The starting design was a 67-residue minibinder directed against an HMA domain-containing protein.

Target sequence: MTTVDALYRYSVPPTEAAVLALNNLREVYGVRRLTIDVAAKTVRVEYDATRFGEPVVRQLLRRAGLQIAEPETLVLPAPPPSPPAQPVSAPAKA

Starting binder sequence: SKAERIAAVFREMYEVIRKAEPGEDIEELRKAIEGYMSSGEVELGSKAMQRILLLALKLERIAEEPN

Backbone model:
Amino acid sequence: MTTVDALYRYSVPPTEAAVLALNNLREVYGVRRLTIDVAAKTVRVEYDATRFGEPVVRQLLRRAGLQIAEPETLVLPAPPPSPPAQPVSAPAKA
Amino acid sequence: SKAERIAAVFREMYEVIRKAEPGEDIEELRKAIEGYMSSGEVELGSKAMQRILLLALKLERIAEEPN
């Protein structure tokens, strides 16, 4: 089981009808949790990535009436690079 | 005034708890309002929590109004 978060920014506050439709998305198999950050104007969807991918999540949100601002997808800053494989020592020749 | 309108919406949020139907989890509703006040996040769930989200959206709209 692989649960992932998708984070989207909306450009227009959801209407009452959109809020109802978003709440109904919780009944879609694979959707685990929906959280709205009202101050940041984002929606976070926790879903089972083995059931569907991020494009399905975006489609579900748009069908519910949420106006998603592009290019907001679940985009994190590049993770810290893996530790360098090994430091390269200068040749010890003086 | 803007402050009075904001206070009225908070009172409506409190009324969601007071008007909770049998079967609604009062403590979950309290935690939802407290979570909204501390972080701005509202999790979608019961009809009562949906009402809290709609009131939170209204608060944000009022706060964004020009004077």

A short binder strand lay alongside a target strand, with backbone hydrogen bonds from binder G40, V42 and L44 to target V38, I36 and L34, respectively. The binder's third helix rested Q50, L53, L54 and L57 against a largely nonpolar surface that included target P14, V19, L20, I36 and V38. Binder E43 and E64 formed salt bridges with target R33 and K41.

All structures and binding effects described here were inferred by computation, not observed experimentally. Each design was made from, and compared with, the best one so far, termed the template.

## Design 1

Changing E to D at position 41 and V to A at position 42 was predicted to be strongly deleterious. In the template's strand, E41 lay against target T35 and D37, and V42 paired with target I36. The variant could not be placed reliably on the target, and neither mutation was tested alone.

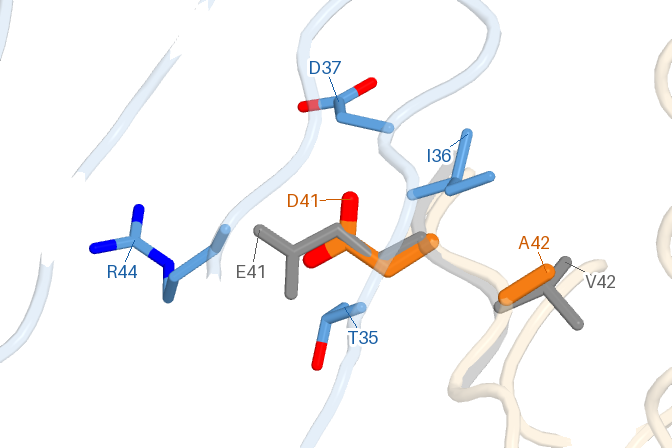
E to D at position 41 and V to A at position 42, with old side chains gray, new ones orange and target T35, I36, D37 and R44 blue. Throughout, dashed lines are the polar contacts of just the one model drawn; a bond that most other predictions lack is treated as absent in the text.

## Design 2

With V to T at position 42 and G to Q at position 45, predicted binding was far weaker. The backbone of binder G45, in the loop after the strand, had hydrogen-bonded to target N23. No dependable complex emerged to show which mutation mattered.

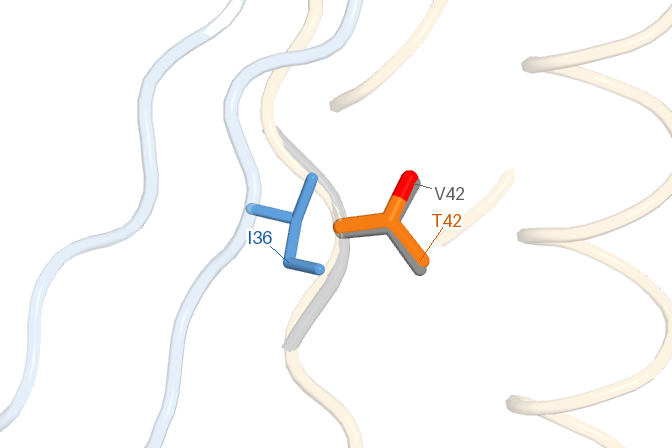
V to T at position 42, beside target I36.

## Design 3

Pairing V to T at position 42 with E to R at position 64 was expected to reduce affinity greatly. The binding mode became uncertain. Arginine in the third helix would replace the salt bridge to target K41 with like charges, although the threonine shared with design 2 was also a plausible cause.

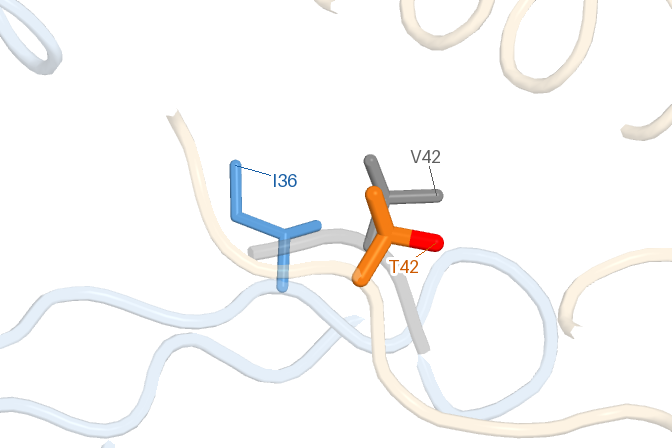
Target I36 and the mutation of V to T at position 42.

## Design 4

On its own, V to S at position 42 was predicted to be strongly deleterious, and no reliable placement was found. Although the hydrogen bond to target I36 used only the backbone, the side chain evidently mattered. Valine favors strand geometry and can shield backbone bonds from water, which small, polar serine probably did less well.

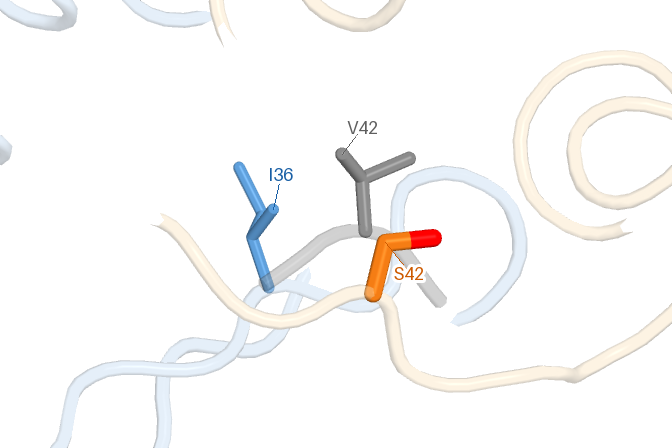
V to S at position 42, shown with target I36.

## Design 5

Predicted binding was weaker after mutation of L to I at position 57. Both side chains reached from the third helix to target P14 and V38, and the variant added contacts from binder A56 and E60 to target V38 and A39, respectively. The contacts did not explain the decline; isoleucine's lower helix propensity may have contributed.

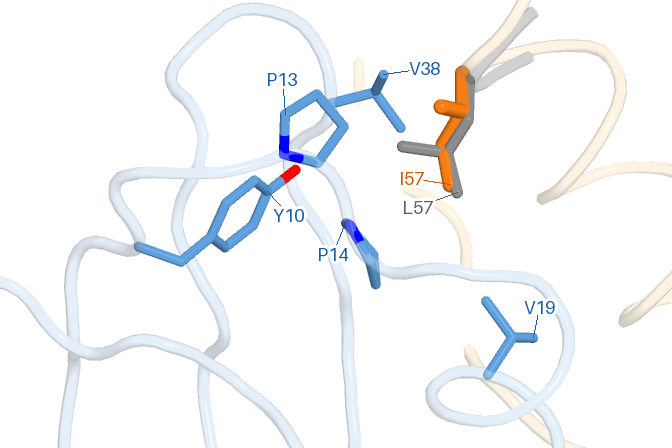
L to I at position 57, among target Y10, P13, P14, V19 and V38.

## Design 6

Together, E to S at position 41 and E to D at position 43 were expected to reduce affinity. Binder S41 replaced a like-charge pairing with a hydrogen bond to target D37, while D43 kept the salt bridge to target R33 and hydrogen-bonded to T35. However, the shorter side chains gave up packing against target T35 and R33, which may have outweighed these gains.

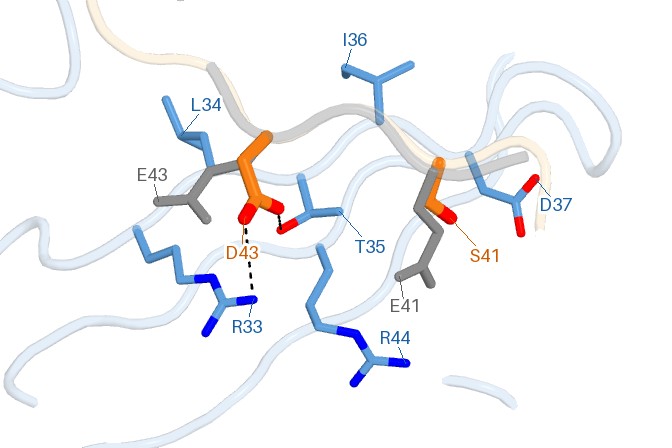
E to S at position 41 and E to D at position 43, opposite target R33, T35 and D37.

## Design 7

The combination of E to Y at position 41, V to L at position 42 and Q to L at position 50 was predicted to be deleterious. Binder Y41 still touched target T35 and D37, and L42 preserved the strand pairing. In the third helix, L50 lost glutamine's hydrogen bond to target N23 and its contact with L20, a possible cause that was not isolated.

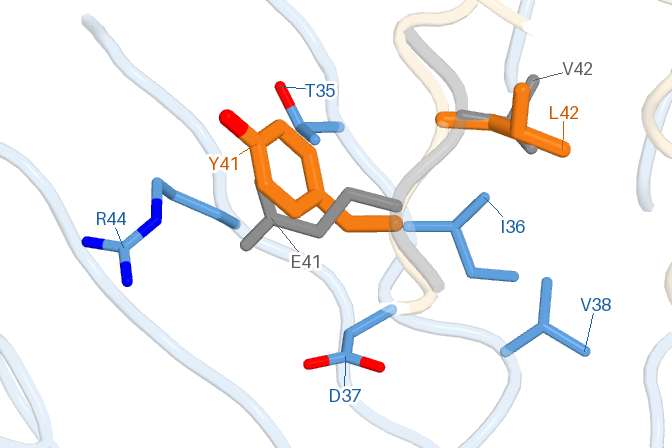
E to Y at position 41 and V to L at position 42, near target T35, I36, D37 and V38.

## Design 8

Mutating Y to A at position 36 and E to I at position 43 gave weaker predicted binding. Alanine removed a glancing contact between the binder's second helix and target V38. Isoleucine still lay against target R33 but could not form the salt bridge, suggesting that charge was useful here, though the missing tyrosine may also have mattered.

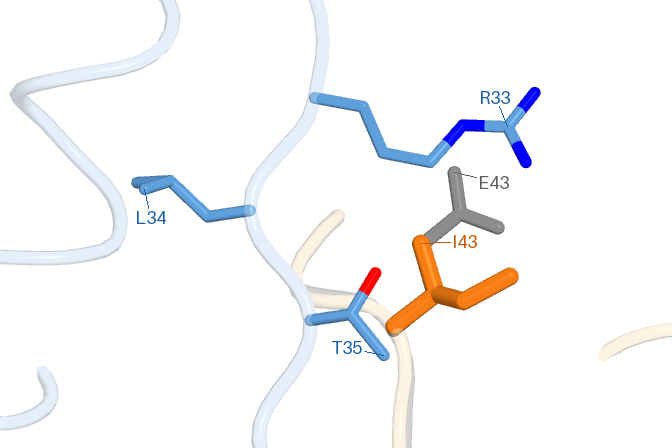
E to I at position 43, with target R33, L34 and T35.

## Design 9

A single mutation, G to Y at position 45, was predicted to be beneficial. This loop residue's backbone hydrogen bond moved from target N23 to R26, while binder L44 stopped packing against target L34. Replacing flexible glycine may have settled the loop in a more suitable conformation. This design became the template.

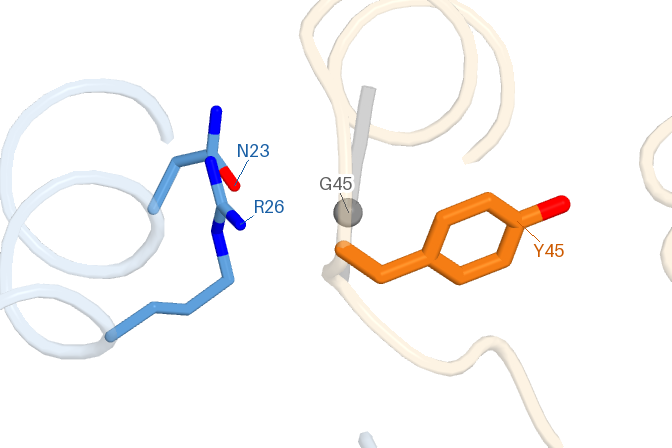
G to Y at position 45, near target N23 and R26.

## Design 10

Changing G to N at position 35 and Y to S at position 45 was predicted to be neutral. Binder position 35, in the second helix, made no persistent target contact in either form. Serine retained the backbone bond to target R26, suggesting that the aromatic ring was dispensable. The template kept G35 and Y45.

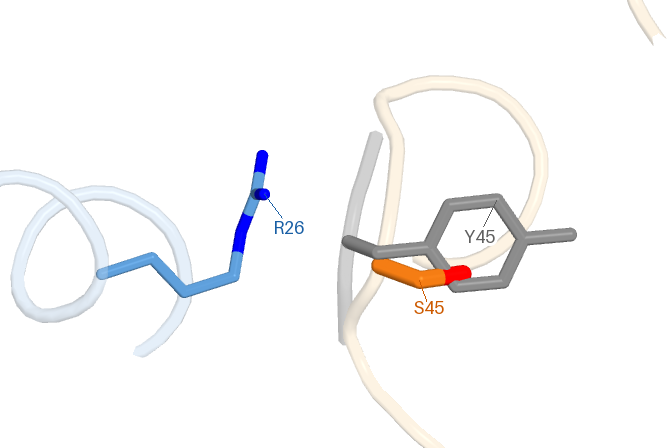
Y to S at position 45, beside target R26.

## Design 11

Predicted binding was essentially unchanged by E to Q at position 60. Both of these similarly sized side chains leaned from the third helix onto target V38, a contact that apparently needed no charge. The mutation was not adopted at this step.

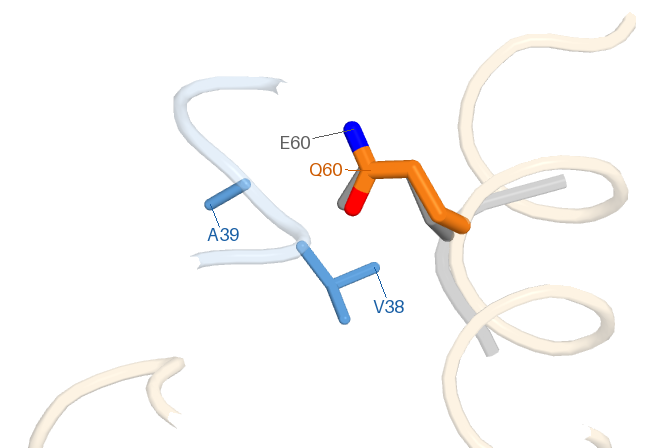
E to Q at position 60, with target V38 and A39.

## Design 12

Combining E to R at position 41, Q to E at position 50 and E to Q at position 60 was expected to enhance affinity. Binder R41 turned the like-charge pairing with target D37 into a salt bridge. Binder E50 kept the hydrogen bond to target N23 but lost contact with V19. Target V38 remained against binder position 60, gaining Y36 as a partner and losing L57.

The salt bridge was the likeliest explanation, since Q60 alone had been neutral, but its effect was not separated from that of E50. All three mutations entered the template.

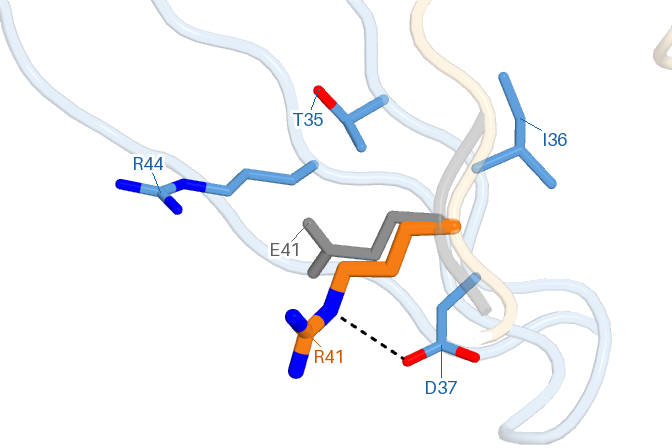
E to R at position 41, facing target T35, I36, D37 and R44.

## Design 13

Predicted binding was weaker with R to L at position 41 and L to F at position 53. Leucine maintained packing against target T35 and D37 but forfeited the salt bridge. Binder F53 kept target V19 and I36 as partners and also reached V38, which gained packing from binder A56 and a hydrogen bond from Q60 to its backbone. The lost charge pair may have outweighed these additions, or the larger ring may have fitted poorly.

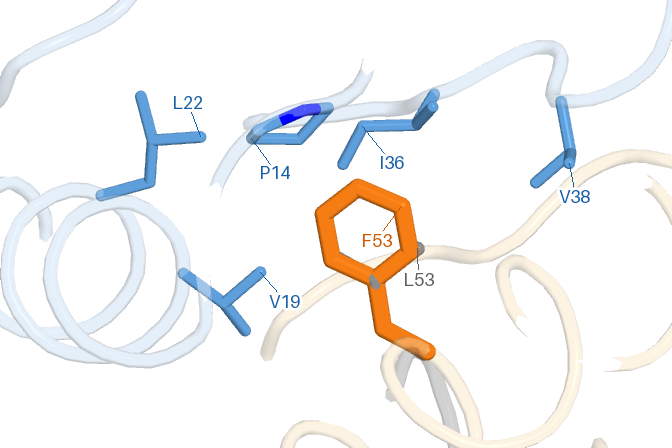
L to F at position 53, among target P14, V19, L22, I36 and V38.

## Design 14

Mutation of L to Q at position 44 and L to P at position 57 was expected to reduce affinity sharply. In the template, loop residue L44 nestled against target L22, N23 and I36, and L57 touched target P14. The variant had no credible docked arrangement. Glutamine would bring polarity into a mostly hydrophobic site and proline could disrupt the third helix, so either might have been responsible.

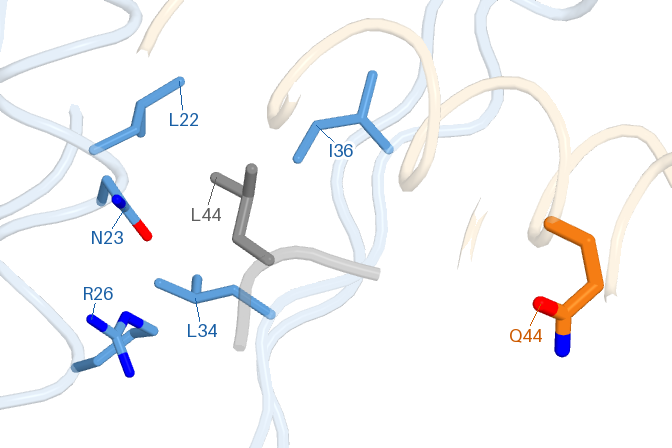
L to Q at position 44, overlaid on the template's pose, with target L22, N23, R26, L34 and I36.

## Design 15

Introducing R to K at position 41, L to F at position 44 and Q to N at position 60 was predicted to be strongly deleterious. The complex was too uncertain for contacts to be assigned. Lysine preserved the charge that had faced target D37, and asparagine shortened the side chain that had touched target V38. Crowding by phenylalanine near target L22 and I36 seemed a likelier cause, but was not isolated.

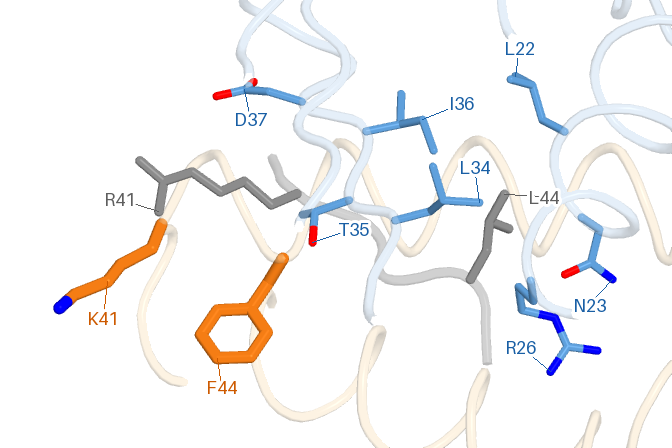
L to F at position 44 and R to K at position 41, overlaid on the template's pose, near target L22, N23, I36 and D37.

## Design 16

With E to A at position 4 and I to P at position 26, predicted binding was stronger. These positions, in the binder's first and second helices, had no lasting target contact before or after. Binder L57 regained its contact with target V38, so an indirect adjustment of the fold was possible, but the contacts offered no direct explanation. Both mutations were carried forward.

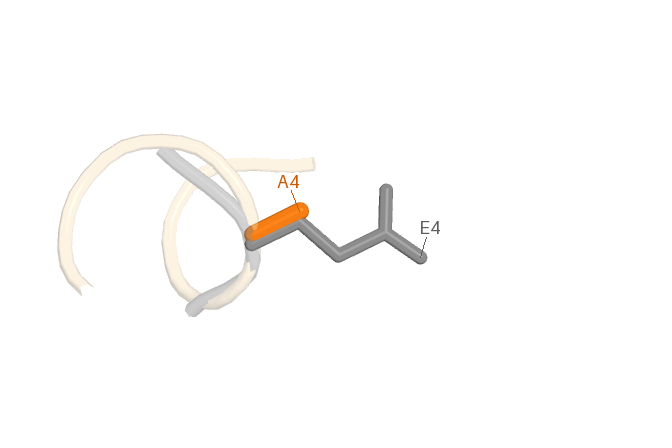
E to A at position 4, with no target residue close enough to be drawn.

## Design 17

The set of E to D at position 15, S to R at position 38 and S to N at position 39 was predicted to be neutral. Binder positions 15 and 38, in the first and second helices, made no sustained target contact, and position 39 only grazed target D37 in either form. Binder L57 lost its contact with target V38 without evident cost. The template was retained.

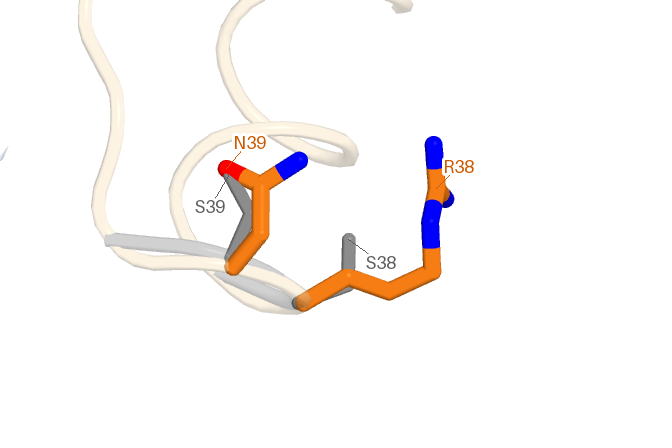
S to N at position 39 and S to R at position 38, with no target residue near enough to appear.

## Final design and target preferences

Design 16 was the best overall, with far stronger predicted binding than the starting design and a confidently modelled interface. It carried the new residues A4, P26, R41, Y45, E50 and Q60.

Final binder sequence: SKAARIAAVFREMYEVIRKAEPGEDPEELRKAIEGYMSSGRVELYSKAMERILLLALKLQRIAEEPN

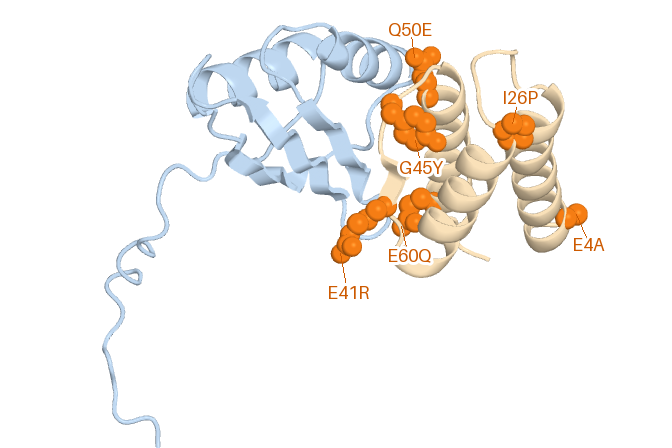
The final complex, with the target pale blue, the binder pale orange and side chains that differ from the start as orange spheres.

The predictions favored a binder whose positions 40 to 44 paired with the target backbone from L34 to V38. Valine suited binder position 42; leucine preserved the pairing, whereas every design with alanine, serine or threonine there lacked a reliable pose. On either side, long, complementary charged residues were preferred: R41 against target D37 and E43 against target R33. In the binder loop, the models favored leucine at 44 and either tyrosine or serine at 45, with a backbone bond to target R26.

Along the third helix, the favored arrangement placed a hydrogen-bonding side chain at 50 beside target N23, leucines at 53, 54 and 57 over the nonpolar surface, glutamate or glutamine at 60, and E64 opposite target K41. Single mutations argued against serine at binder position 42 and isoleucine at 57. Less directly, combined mutations argued against shortening or neutralizing the residues at 41 and 43, and against polar or bulkier residues at 44, leucine at 50, phenylalanine at 53, proline at 57 and a positive charge at 64.